# Designing an antibody Fv against a heavy-metal-associated domain

The target is a heavy-metal-associated domain-containing protein from Myxococcia, possibly just one domain of it: MSEAQTILHVRGMTCGHCVKHVGEALRKVPGVVSAEVDLAAGTARVTHAPTAAVDQMIAAVEDAGYDSSTSA

The starting Fv, with heavy (HC) and light (LC) chains each numbered sequentially: VH: QVQLVQSGAEVKKPGASVKVSCKVSGYSIYNLRMHWVRQAPGKGLEWMGGFHAKYNYTIYAQKFQGRVTMTEDTSTDTAYMELSSLRSEDTAVYYCATAQRRPGGGLVLDPWGQGTLVTVSS VL: QSVVTQPPSVSAAPGQKVTISCSGSSSDDDYYSVSWYQQLPGTAPKLLIYDNNKRPSGIPDRFSGSKSGTSATLGITGLQTGDEADYYCGTYDFSRGSIVFGGGTKLTVL

All structures and effects here are computed predictions, so real binding may differ.

## HC CDR2 and the CDR3 loops

The first trial is HC Y55Q/L107I with LC Y32S/G97P. HC Y55 lies against target D55, I58, A59 and E62, hydrogen-bonding to E62, and HC L107 rests on target D63. The LC residues only graze the target. Computed binding goes down, so the starting design remains the parent sequence. The pose shifts: HC Q55 keeps I58 and hydrogen-bonds to the target S68 backbone, while HC I107 loses contact and LC P97 meets D63. Glutamine probably cannot cover the helix as a broad ring does, though any of the replacements could contribute.

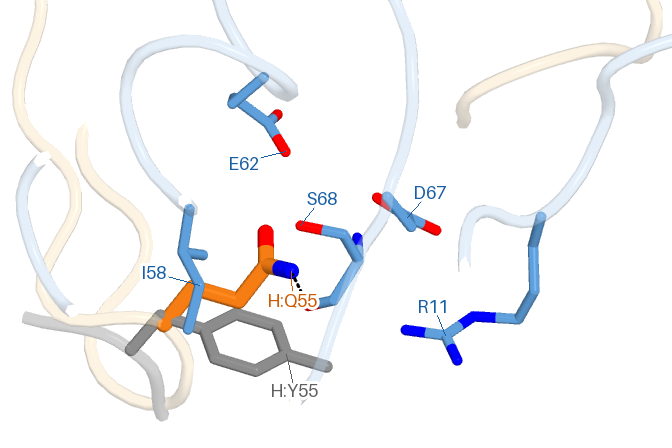
HC Y55Q near target I58, E62 and S68, with the old binder laid onto the new pose, the old side chain gray, the new one orange and target residues blue. Here and below, any dashes link polar atoms that lie close in one sampled model; the text goes by what most predictions agree on, which may be fewer bonds.

Next comes HC N56D/R101T with LC D29F/F94L. HC N56 has a backbone hydrogen bond with target Q56, and HC R101 forms a salt bridge with target D67. LC D29 engages target H17 and K20, and LC F94 covers target H21 and A64. Computed binding goes down sharply, with no reliable placement of the Fv. Removing charge partners on both sides of the site is a plausible cause, and the parent sequence stays.

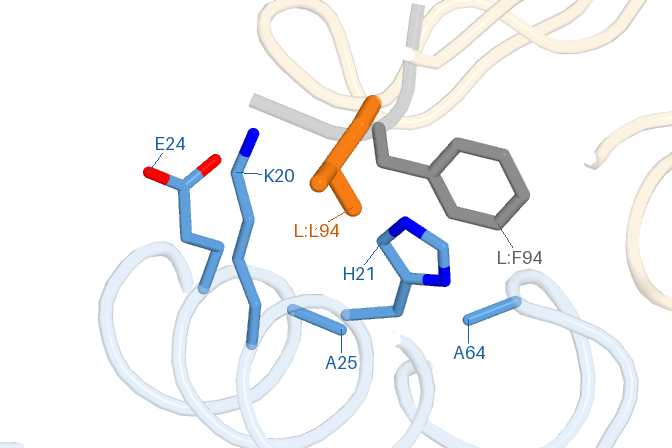
LC F94L beside target H21 and A64.

HC R101K with LC R96S/S98A changes the same partner of target D67, which also leans on E62. LC R96 brushes target K28, and LC S98 has no steady contact. Computed binding goes up, and this becomes the parent sequence. HC K101 preserves the arginine's contacts, LC S96 still skims K28, and LC Y92 now meets target D63. Lysine may fit better, or removing a positive charge near K28 may ease repulsion; the trial cannot separate these.

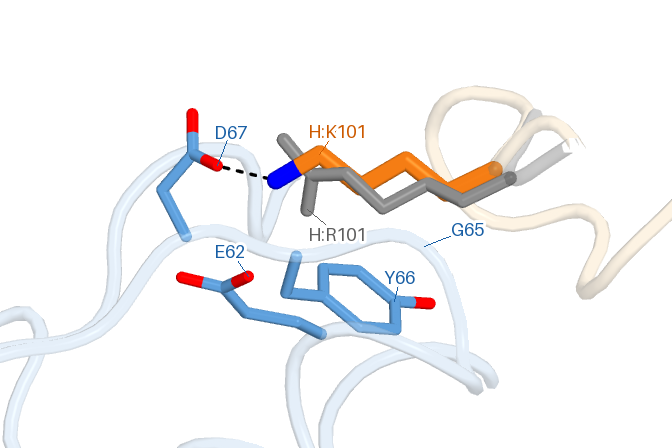
HC R101K with target E62, G65, Y66 and D67.

## The heavy chain at the acidic patch

In HC R33Y/Y55V/R102D, R33 starts out salt-bridged to target E62 and D63, Y55 spans the target helix from D55 to E62, and R102 lightly touches target A64 and G65. Computed binding goes down steeply, leaving no trustworthy pose. Losing two positive charges and adding a negative one probably suits this acidic surface poorly, and valine offers much less cover than tyrosine.

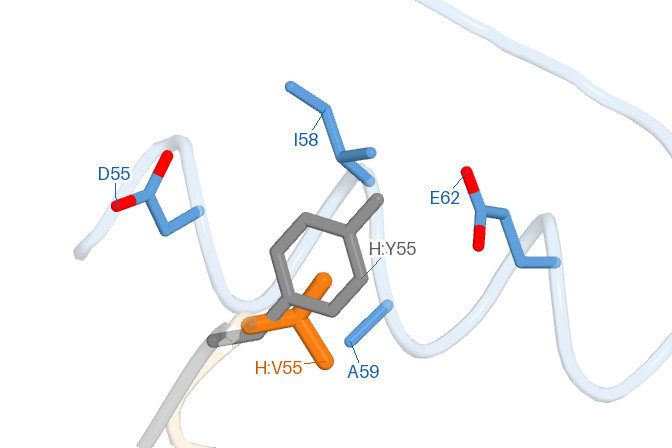
HC Y55V laid onto the parent's pose, near target D55, I58, A59 and E62.

## The CDR3 loops and LC CDR1

Another trial pairs HC R102N with LC Y31N/F94R/S96E. LC Y31 sits against target H17 and H21, and LC F94 against H21 and A64. HC R102 and LC S96 make only glancing contacts. The result is a large drop in computed binding, and the complex is too uncertain to read. Both aromatic partners of H21 have become polar, which likely removes useful packing.

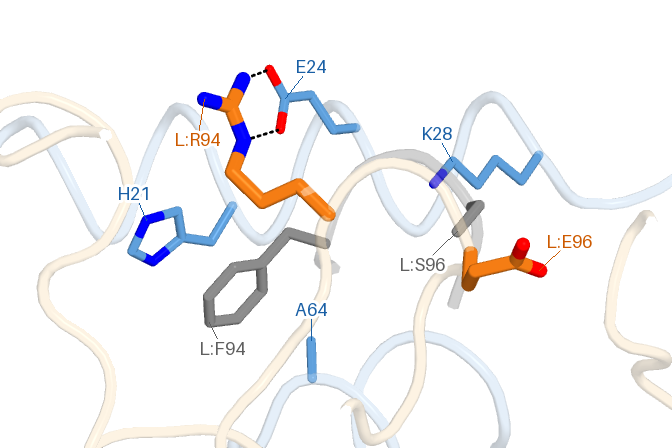
LC F94R/S96E with target H21, E24, K28 and A64.

HC R102K/G104E/G105F with LC Y92G alters the loop whose G104 hydrogen-bonds, backbone to backbone, with target G65. HC R102 and G105 skim target A64, and LC Y92 contacts D63. Computed binding goes far down, with no dependable pose. Possible causes include an added acid on a partly acidic target, crowding by phenylalanine and the missing LC ring.

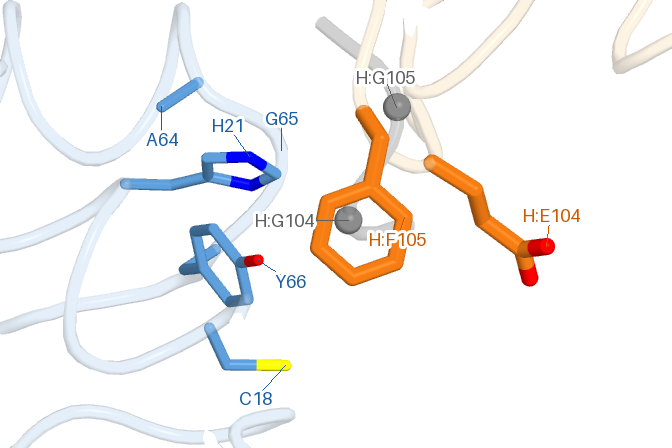
HC G104E/G105F laid onto the parent's pose, near target C18, A64, G65 and Y66.

## Along the target helix from D55 to A64

HC Y55Q returns, now with LC D30S/Y92H/G97K. The tyrosines, HC Y55 and LC Y92, contact target D55, I58, A59 and E62, and target D63, respectively. LC G97 grazes target K28, and LC D30 has no regular partner. Computed binding goes down heavily, and the model cannot settle on a complex. The earlier Y55Q variant kept a pose, so the accompanying changes probably matter, perhaps including a lysine placed near K28.

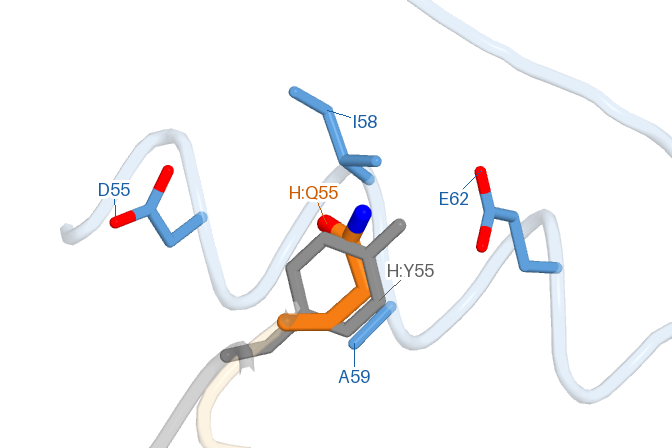
HC Y55Q near target D55, I58, A59 and E62.

With HC N56S/Y57R/R102G/L107G, the main contacts at stake are Y57 against target Q56, A59 and A60, and L107 against D63. HC N56 and R102 touch the target only lightly. Down goes computed binding, by a wide margin and without a credible pose. Small target alanines plausibly favor a flat ring over arginine, and the new glycines may loosen HC CDR3.

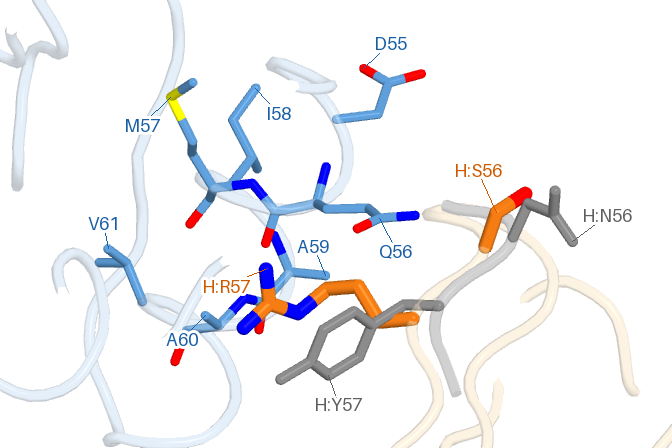
HC Y57R/N56S laid onto the parent's pose, near target Q56, A59 and A60.

HC L107R with LC S96D/G97K puts charges where HC L107 meets target D63 and the LC pair brushes target K28. Computed binding goes down a long way, and the placement is unreliable. Arginine near an aspartate looks attractive on paper, but it needs room and the proper geometry. The LC charges could also be responsible.

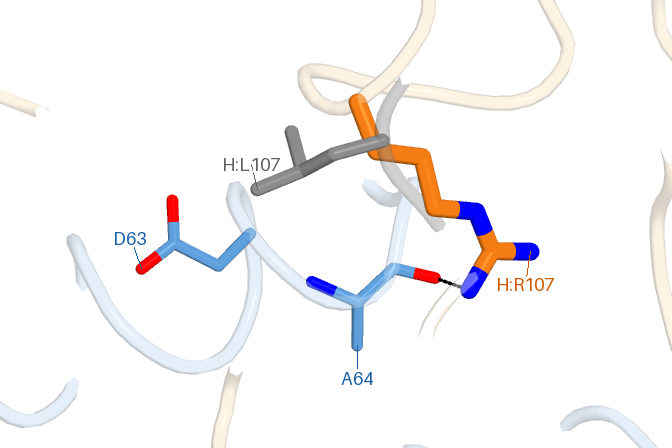
HC L107R beside target D63 and A64.

Then comes HC Y55R/L107E with LC Y31W. HC Y55 covers the helix around target I58 and A59, HC L107 touches target D63, and LC Y31 contacts target H17 and H21. There is a steep fall in computed binding, with no convincing complex. Glutamate may repel D63, arginine may replace the ring's packing poorly, and tryptophan may be too large.

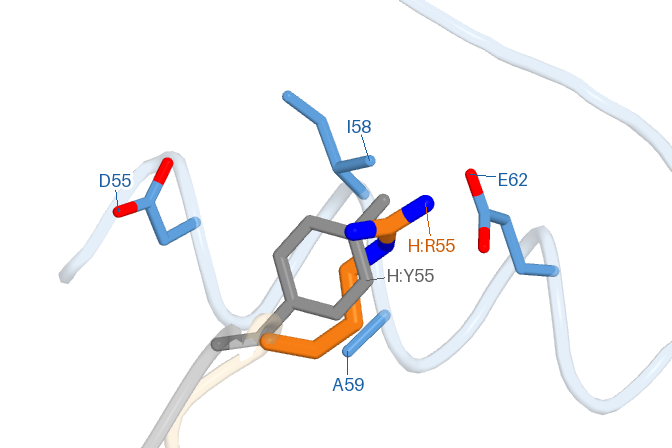
HC Y55R laid onto the parent's pose, near target D55, I58, A59 and E62.

HC I59M/L107F with LC G97Y changes the leucine at target D63 and two residues that skim target K28, HC I59 and LC G97. Computed binding goes down markedly, again without a pose to trust. Crowding by the new rings is possible, but no contacts are available to confirm it. The parent sequence is still the one that introduced HC K101.

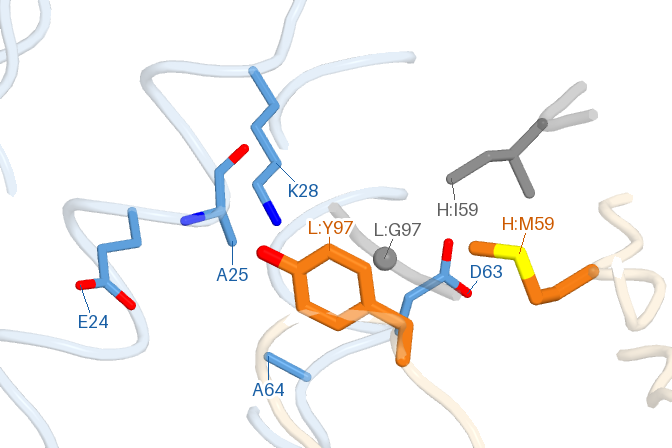
LC G97Y and HC I59M with target E24, K28, D63 and A64.

## Around target E62

HC H52W with LC Y32M/S33V replaces three residues that have no steady target contact. Computed binding goes up, and all three carry into the new parent sequence. HC W52 now lies against target A59 and E62, while the LC replacements still make no steady contact. E62 changes partners, losing HC R33 and Y55 and gaining a salt bridge with HC K101. K101 also hydrogen-bonds to the target Y66 backbone, and Y55 gains a backbone hydrogen bond with target Q56. The larger ring probably fills unused space, although indirect LC effects cannot be excluded.

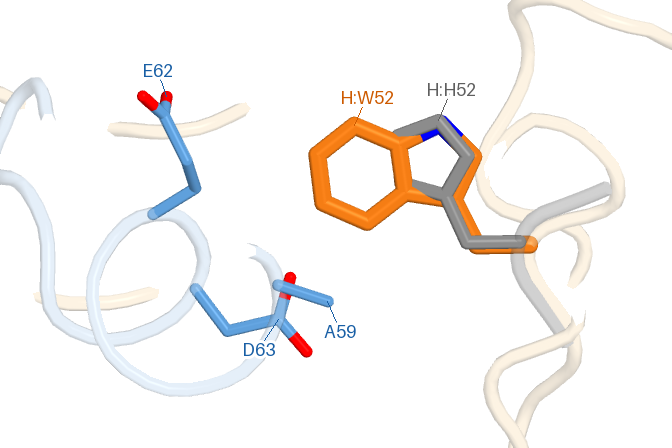
HC H52W with target A59, E62 and D63.

The next trial is HC K101R/L107T with LC S95A. HC K101 bridges target E62 and D67 and bonds to the Y66 backbone, HC L107 rests on target D63, and LC S95 grazes target E24 and K28. Computed binding goes down sharply. HC R101 keeps the D67 salt bridge but loses the E62 bridge and the Y66 bond, and HC T107 hardly reaches D63. Backbone hydrogen bonds from HC N56 to target Q56 and from HC G106 to target A64 also vanish. Lysine's compact charged tip seems to fit here better, and the shorter threonine may support the loop less well.

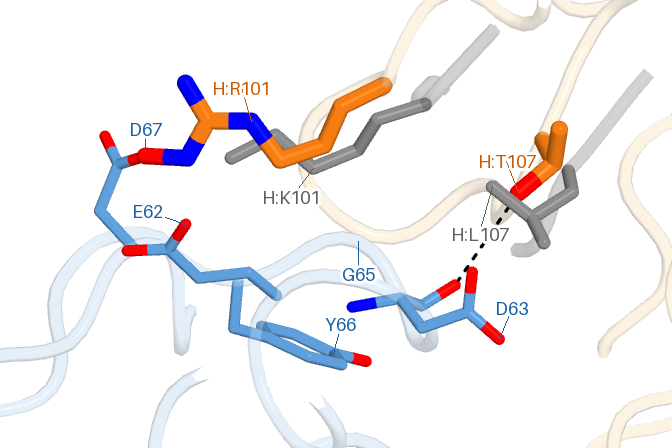
HC K101R/L107T with target E62, D63, Y66 and D67.

In HC Y55K with LC Y92I/S95L, the outgoing HC tyrosine covers target D55, I58 and A59. LC Y92 now contacts target A64, and LC S95 skims target E24 and K28. Computed binding goes well down, with no secure placement. As with glutamine, valine and arginine at HC 55, lost ring packing is a reasonable suspect, though never tested alone.

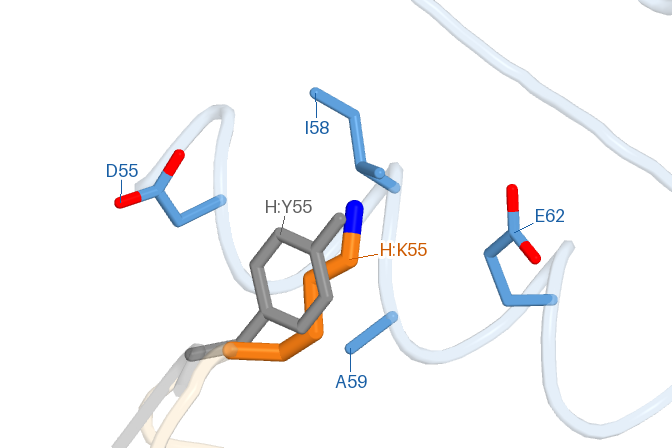
HC Y55K laid onto the parent's pose, near target D55, I58, A59 and E62.

## The tip of HC CDR3 and the CDR1 loops

HC S28N/M34I/G104K with LC D30G changes just one residue in steady contact, HC G104, whose backbone bonds to that of target G65. Computed binding goes up, making this the parent sequence. HC K104 keeps that bond, lies along target C18 and Y66, and hydrogen-bonds to target T14. The other replaced positions remain out of steady contact, but LC D28 gains packing against target H21. Lysine's long chain and terminal amine plausibly extend the interface, though it shares credit with the other replacements. Position 104 can evidently hold a side chain, so the earlier G104E result may reflect charge or the accompanying changes.

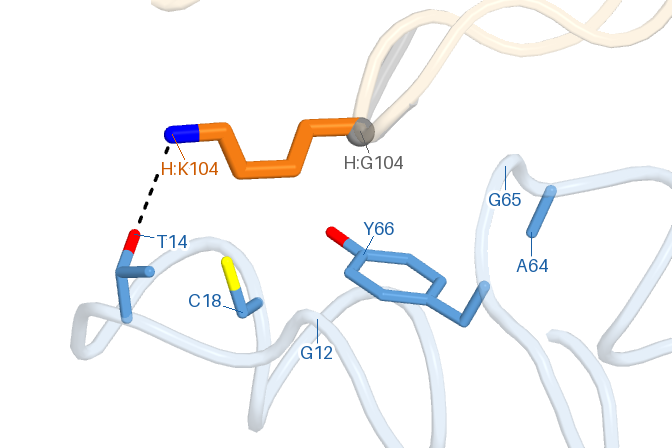
HC G104K with target T14, C18, G65 and Y66.

## What the target wants from a binder

The best design, with computed binding far above the start and a confidently predicted interface, is: VH: QVQLVQSGAEVKKPGASVKVSCKVSGYNIYNLRIHWVRQAPGKGLEWMGGFWAKYNYTIYAQKFQGRVTMTEDTSTDTAYMELSSLRSEDTAVYYCATAQKRPKGGLVLDPWGQGTLVTVSS VL: QSVVTQPPSVSAAPGQKVTISCSGSSSDDGYMVVSWYQQLPGTAPKLLIYDNNKRPSGIPDRFSGSKSGTSATLGITGLQTGDEADYYCGTYDFSSGAIVFGGGTKLTVL

It carries HC S28N/M34I/H52W/R101K/G104K and LC D30G/Y32M/S33V/R96S/S98A.

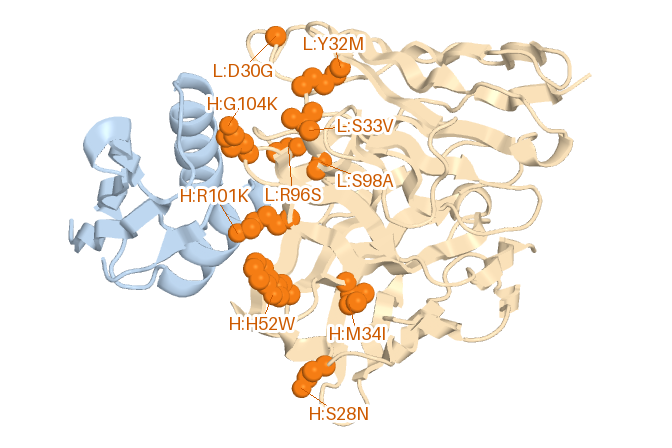
The final complex, with the target pale blue, the binder pale orange and side chains that differ from the start as orange spheres.

The predictions favor aromatic rings at HC 52, 55 and 57, covering the target helix around I58, A59 and A60. They favor positive partners for the acidic patch: HC R33 for target D63, and HC K101 for E62 and D67. HC CDR3 does best with lysine at 104 reaching target T14, C18 and Y66, its backbone bonds to G65 and A64 intact, and leucine at 107. On the light chain, Y31, Y92 and F94 cover target H17, H21 and A64, while the acidic D28 and D29 pair with K20.

The predictions disfavor trading those rings for non-aromatic residues, adding acids to HC CDR3, and replacing HC L107 or LC G97. Every trial changes several residues together, so these are patterns rather than isolated effects. Each predicted gain preserves the existing rings and charge partners at the heart of the interface while changing the residues around them.